Side-chain swaps in an antibody Fv against a Brevundimonas DUF4440 protein

The starting design was an antibody Fv set against a strand and a neighboring helix of a DUF4440 domain-containing protein from Brevundimonas. All structures and binding effects described here were computed, and none was measured.

Target: MSLAALTAVALLAAPPELQAAPFPTPPQALPAPATAGQCRPDPASAETPEALARRFHDIAFQQDIEAMAALLAPGAVLLNAHDDFRMSDTDFLSLLGVGRAGRTEIVQTLTSGAAAVLRERTATGGEILLVVQTDGGCVTGVTSFYD

Starting design: VH: EVQLQESGPSLVKPSQTLSLTCSVTGDSEDIGALSWIRKFPGNKLEYMGYIKKDGSAYYHPSLKSRISITRDTSKNQHYLQLSSVTTEDTATYYCANINGEYWGEGTLVTVSA VL: DIVLTQSPATLSVTPGDSVSLSCRASQSVDVFLHWYQQKSHESPRLLIKYFYILVSGIPSRFSGSGSGTDFTLSINSVETEDFGMYFCQQGFQHPWTFGGGTKLEIK

Modelled complex:
Amino acid sequence: MSLAALTAVALLAAPPELQAAPFPTPPQALPAPATAGQCRPDPASAETPEALARRFHDIAFQQDIEAMAALLAPGAVLLNAHDDFRMSDTDFLSLLGVGRAGRTEIVQTLTSGAAAVLRERTATGGEILLVVQTDGGCVTGVTSFYD
Amino acid sequence: EVQLQESGPSLVKPSQTLSLTCSVTGDSEDIGALSWIRKFPGNKLEYMGYIKKDGSAYYHPSLKSRISITRDTSKNQHYLQLSSVTTEDTATYYCANINGEYWGEGTLVTVSA
Amino acid sequence: DIVLTQSPATLSVTPGDSVSLSCRASQSVDVFLHWYQQKSHESPRLLIKYFYILVSGIPSRFSGSGSGTDFTLSINSVETEDFGMYFCQQGFQHPWTFGGGTKLEIK
Repeated sequence: MSLAALTAVALLAAPPELQAAPFPTPPQALPAPATAGQCRPDPASAETPEALARRFHDIAFQQDIEAMAALLAPGAVLLNAHDDFRMSDTDFLSLLGVGRAGRTEIVQTLTSGAAAVLRERTATGGEILLVVQTDGGCVTGVTSFYD
Repeated sequence: EVQLQESGPSLVKPSQTLSLTCSVTGDSEDIGALSWIRKFPGNKLEYMGYIKKDGSAYYHPSLKSRISITRDTSKNQHYLQLSSVTTEDTATYYCANINGEYWGEGTLVTVSA
Repeated sequence: DIVLTQSPATLSVTPGDSVSLSCRASQSVDVFLHWYQQKSHESPRLLIKYFYILVSGIPSRFSGSGSGTDFTLSINSVETEDFGMYFCQQGFQHPWTFGGGTKLEIK
């Protein structure tokens, strides 16, 4: 099973055989190198880790680069736990506009401290766990697990 | 700055085990999994496998019966063992992080009687 | 296994020429195609990740383009330090594989 079978949206969602992504469209204008996570943690934020994780999920499938940049803290790390493959916030945002992913369904959520776990099901019946780390209304890291 | 350096013998006899060490210095917690790649005479590259931070490893199927990749986190060292070598295992061996951002200098290992 | 076929095997050019190096995959590798440079007596150096993203510190004369099976590395106005080997690598499906390489050499 291939480790790296993910588009920008699917990099944290499913391997390609579970979510056979179509050919990427030709790249749009790349996000400038300054397009990084721009969310500044605010201790007064009332947004729960679960709400942030659900927003991450929704924004990723909408491929809304500006909304995603507003959700990610600068330097947020996106990690594939299967092989410890790491993606920076800037790489993730660059790939978000080019990649394509099948829709997943959130079937369960759990929270623990400043983190939320989304259990997701792909259109082909595969399962993915996303662990979303948060701080002050920002997503600071996302780790994907899949079989 | 992260630096990787391979070490080990440059000559190994057929049927023996090739053993190499990759030493990681600098801010090593940012590198992710550690990979071994080799380059044969004639410029052919082969991705041999990698070891994750949790100690589990992936191996190229053609090497799976002969390869072991391990680590010692207290020493920031990673190890490659390739058993039952033949002259076809003569290559330059590299360690690299999984993203390909950092590579060691490479070490030539010749398998010869 | 996914086979990456690079062409041409050797490309002889004069500094200042613009060139394109091809990498064709035997099946789709989605965006998971990376380009490395290896000069004589040096280790591989990552140039382009995810088919088009230029690695920090790599000169802007390098660029990548392509789609799931057909990828191109372009060098606009080759400089003398650019001569060497170029490899594509797919990270889409285990086992991860490299192309056979293109040698860029001075005419």

Numbering runs sequentially along the heavy chain (HC), light chain (LC) and target. The HC held the target's His82 to Arg86, largely through backbone hydrogen bonds, and HC Asp30 formed a salt bridge with Arg86. LC Tyr50 lay against the target's Phe85, Met87 and Leu95, while LC Lys49, Tyr52 and Ile53 met the helix from Asp91 to Val98.

The first design combined HC A33V with LC Y50W and H94V, and predicted binding was far weaker. No reliable pose emerged. Tryptophan may have been too bulky for the hydrophobic patch under LC Tyr50, or valine may have crowded the target's Asp83 and Asp84, which HC Ala33 had only grazed.

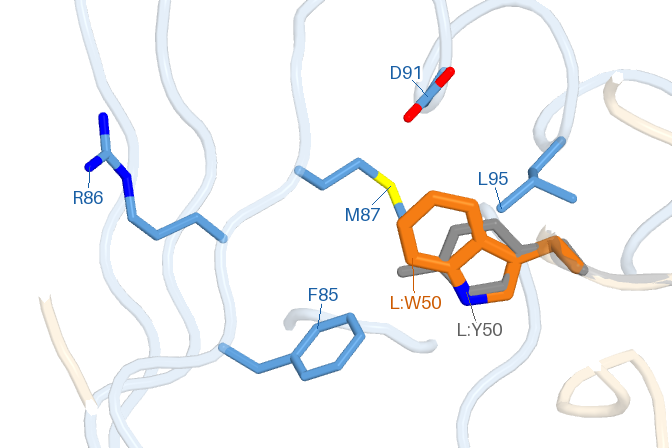
LC Y50W overlaid on the earlier pose near target Phe85, Met87 and Leu95, with the old side chain gray, the new one orange and the target blue. In every panel, a dashed line is a polar contact in that particular model; the description keeps to bonds found in a majority of the models.

With HC K52D and LC F92Y, predicted affinity was lower. The tyrosine still touched the target's Pro16, but the aspartate lost the lysine's hydrogen bond to the His82 backbone and its contact with Asp84. The pose shifted and the Arg86 salt bridge broke. An acid beside the target's Asp83 and Asp84 plausibly brought repulsion.

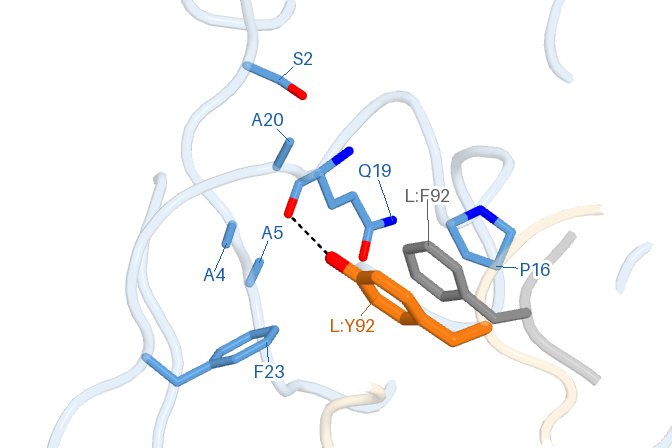
LC F92Y with target Pro16, Gln19 and Phe23.

Pairing HC G32S with LC I53R was computed to be highly unfavorable, and the Fv found no dependable placement. The glycine had skirted the target's Asp84 and Arg86, perhaps leaving no room for a side chain. The isoleucine had rested on Ser94 and Leu95, where a long, charged arginine might fit poorly.

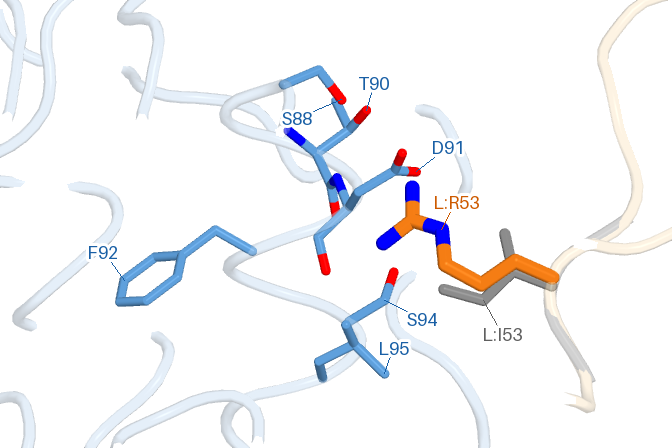
LC I53R overlaid on the earlier pose near target Asp91, Ser94 and Leu95.

Predicted binding was also much weaker for HC G32Q with LC Y52R and F92V. LC Tyr52 had touched the target's Pro27 and Val98 and hydrogen-bonded to the Ser94 backbone. Without a trustworthy pose, it was unclear whether replacing either aromatic ring or the glycine mattered most.

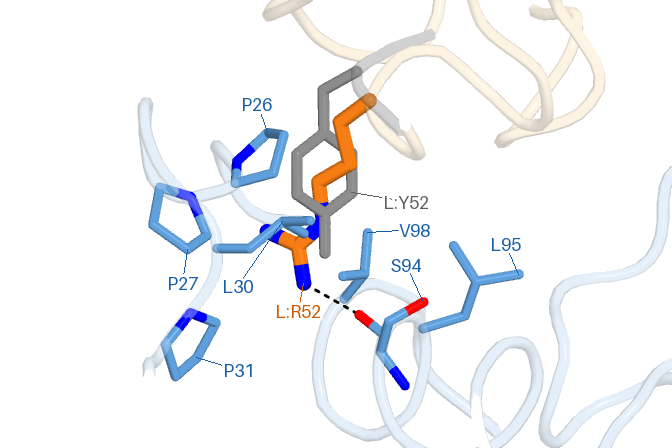
LC Y52R with target Pro27, Ser94 and Val98.

Next came LC F32V, Y52W and W96I, for which predicted affinity was lower. The pose was again uncertain. The swaps shrank side chains that had met the target's Leu11 and brushed Asp83, and removed the tyrosine hydroxyl near Ser94. Any of these could have contributed.

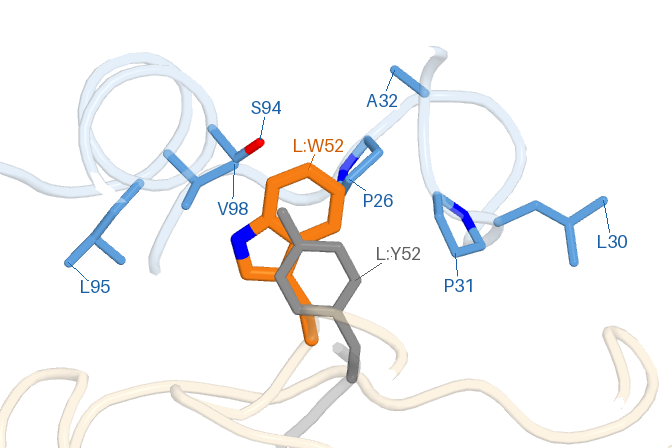
LC Y52W with target Pro31, Ser94 and Val98.

HC Y50R, I98F and N99S together left predicted binding about the same. Arginine turned simple packing on the target's Asp83 into a salt bridge, and phenylalanine kept contact with Phe85 but not Asp83. Serine lost the asparagine's hold on Phe85 and the Arg86 backbone. Gains and losses may have canceled.

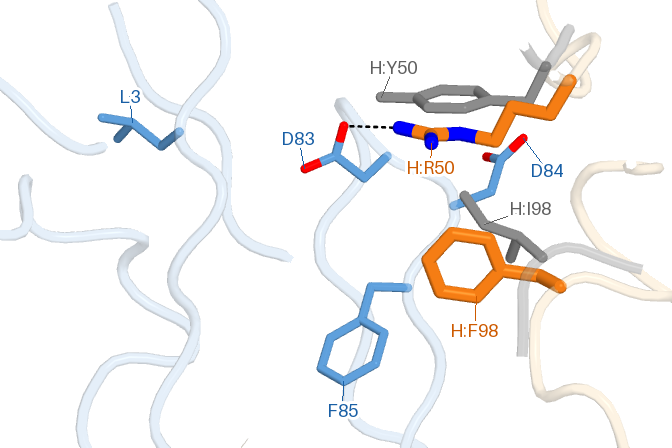
HC I98F and Y50R with target Asp83, Asp84 and Phe85.

For LC Y50V with G91L, predicted affinity was far lower, and no convincing complex formed. Valine was probably too short to span the target's Phe85, Met87 and Leu95 as tyrosine had. Leucine also added bulk where glycine had made no lasting contact.

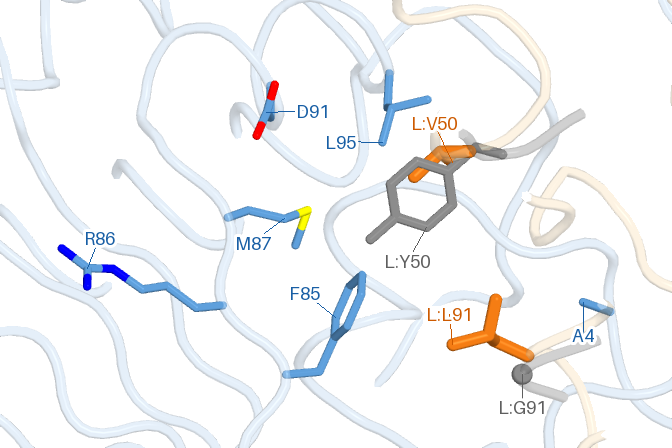
LC Y50V and G91L with target Phe85, Met87 and Leu95.

The combination of HC K53V and LC G91P was computed to be favorable. Valine kept the backbone hydrogen bond to the target's Asp84, packed less against it, and removed a positive charge near Arg86. Proline made a new contact with Phe85, as suits a compact nonpolar ring beside an aromatic one. This became the working design.

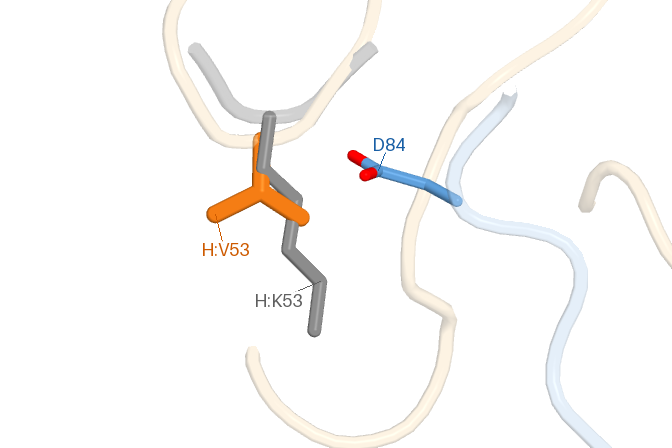
HC K53V with target Asp84.

On that background, HC Y50R with LC D30L and Y52W gave much weaker predicted binding and no credible pose. LC Asp30 had only skimmed the target's Gln19 and Phe23, and HC Arg50 had been tolerated earlier in other company. Suspicion therefore fell on Y52W, present in an earlier weakened design, though it was never tested alone.

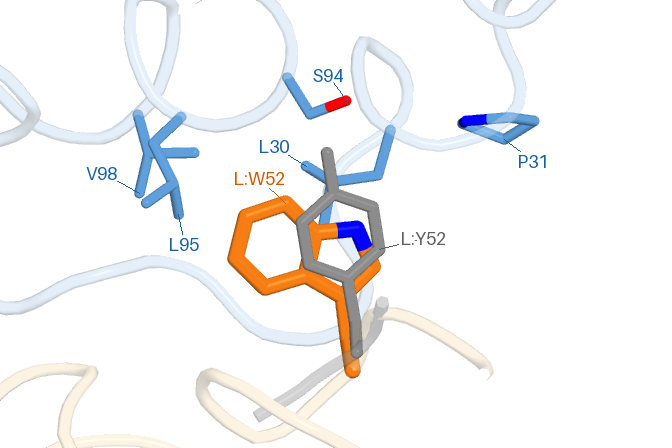
LC Y52W with target Pro31, Ser94 and Val98.

Predicted affinity was essentially unchanged by HC I31V and LC Y50F. Valine gave up a marginal touch on the target's Arg86, while phenylalanine still covered Phe85, Met87 and Leu95. The ring at LC 50 thus seemed to matter more than its hydroxyl. Neither swap was kept.

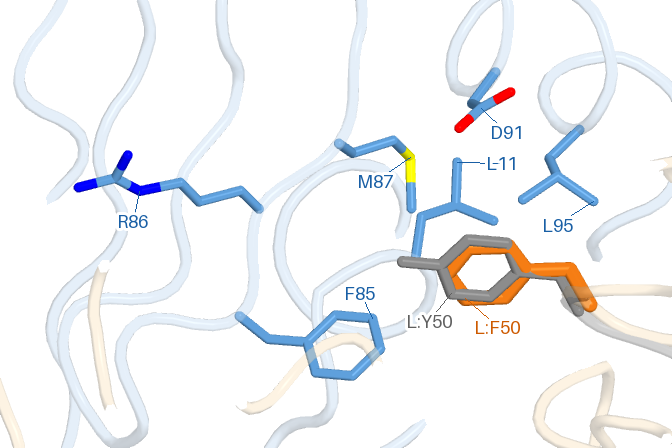
LC Y50F with target Phe85, Met87 and Leu95.

HC D54W with LC S28D was computed to be roughly neutral. Tryptophan, like the aspartate before it, scarcely reached the target's Asp84. LC Asp28 gained a salt bridge with Arg100, but HC Lys52 lost contacts with Ala81 and Asp83, possibly offsetting it. The working design stayed as it was.

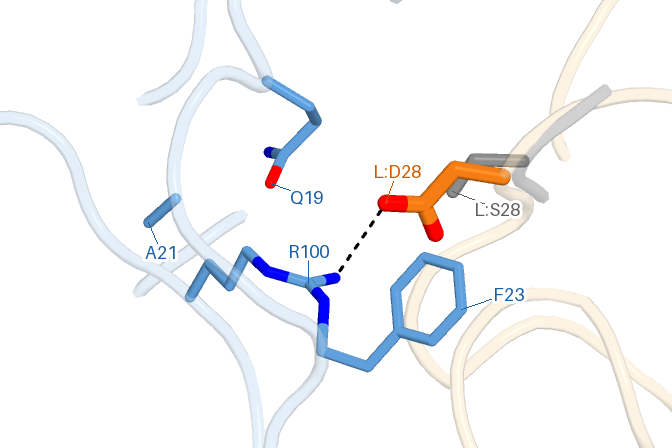
LC S28D with target Gln19, Phe23 and Arg100.

With HC Y50H and V53L plus LC Y52L, predicted binding was stronger. Histidine added a hydrogen bond to the target's Asp83, which tyrosine had merely leaned on, and in the shifted pose LC His94 bonded to Asp83 too. HC Leu53 packed on Asp84. LC Leu52 kept Val98 but lost Pro31 and the Ser94 hydrogen bond. Better pairing of Asp83 may have outweighed those losses, and all three swaps entered the working design.

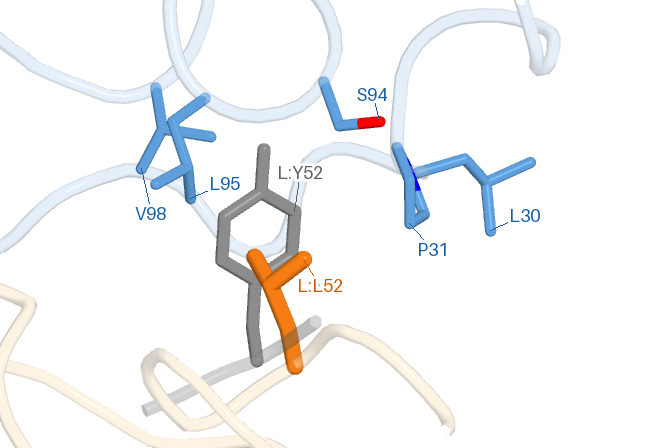
LC Y52L with target Ser94, Leu95 and Val98.

Adding HC E29G and LC F51V lowered predicted affinity. Glycine gained a backbone hydrogen bond to the target's Arg86, but valine lost the phenylalanine's contact with Val98, and LC Lys49 and Tyr50 stopped packing on Asp91. A looser grip on the helix was a plausible cause, and both swaps were dropped.

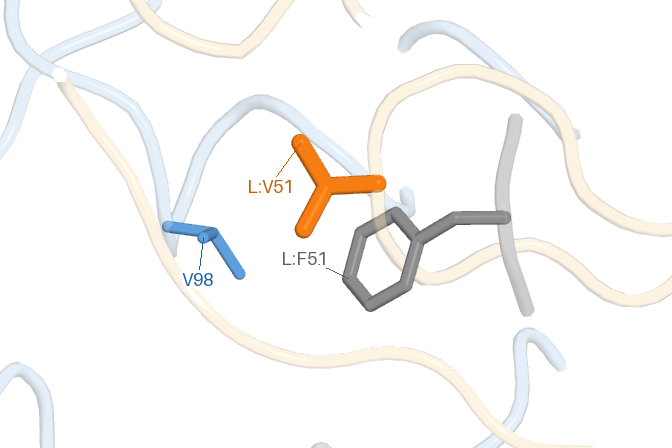
LC F51V with target Val98.

HC L53K and LC L52Y, both returns to starting residues, raised predicted affinity and were kept. The pose shifted, and tyrosine regained its hydrogen bond to the target's Ser94 backbone while still touching Val98. Lysine retained only the backbone bond to Asp84. The tyrosine offered the likelier explanation, although the swaps were not separated.

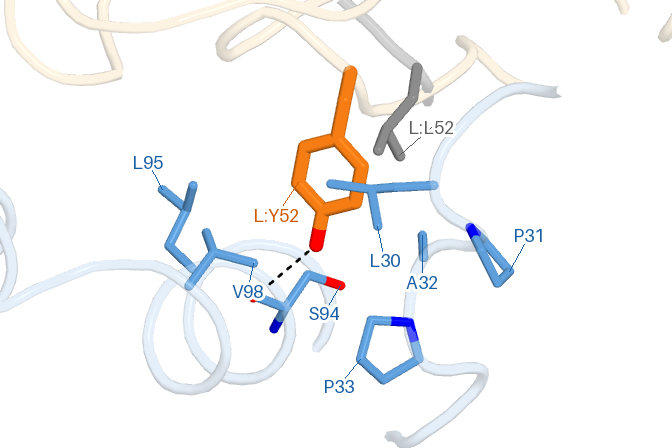
LC L52Y with target Ser94, Leu95 and Val98.

This was the best design overall, with a confidently modelled interface and far stronger predicted binding than the start. It differed from the start only by HC Y50H and LC G91P.

Final design: VH: EVQLQESGPSLVKPSQTLSLTCSVTGDSEDIGALSWIRKFPGNKLEYMGHIKKDGSAYYHPSLKSRISITRDTSKNQHYLQLSSVTTEDTATYYCANINGEYWGEGTLVTVSA VL: DIVLTQSPATLSVTPGDSVSLSCRASQSVDVFLHWYQQKSHESPRLLIKYFYILVSGIPSRFSGSGSGTDFTLSINSVETEDFGMYFCQQPFQHPWTFGGGTKLEIK

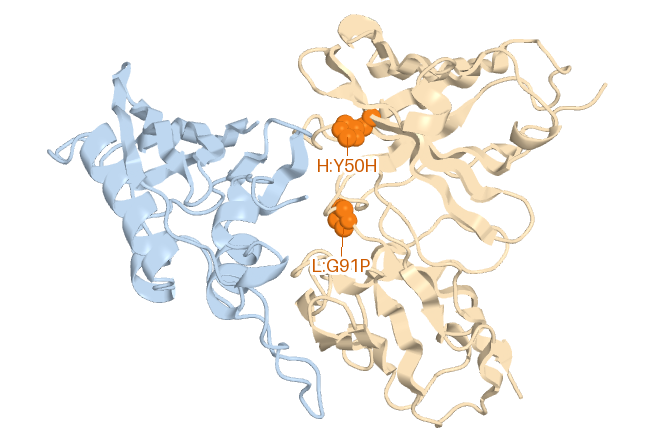
The final complex, with the target pale blue, the binder pale orange and side chains that differ from the start as orange spheres.

For this target, the predictions favored hydrogen-bonding partners for Asp83, supplied by HC His50 and LC His94, and nonpolar cover for Phe85 from LC Pro91, LC Trp96 and HC Ile98. They favored a tyrosine or phenylalanine ring at LC 50 over Phe85, Met87 and Leu95. Along the helix, the preferred LC set was Lys49 for Asp91, Tyr52 for Ser94 and Val98, and Ile53 for Leu95. HC Asp30, Lys52 and Asn99 anchored the stretch from His82 to Arg86, while HC 53 bonded through its backbone whether lysine, valine or leucine.

The predictions argued against an acid at HC 52, a side chain at HC 32, valine or tryptophan at LC 50, valine at LC 51, arginine or tryptophan at LC 52, and arginine at LC 53. Each was tried only alongside other swaps, so these remained cautions rather than isolated effects.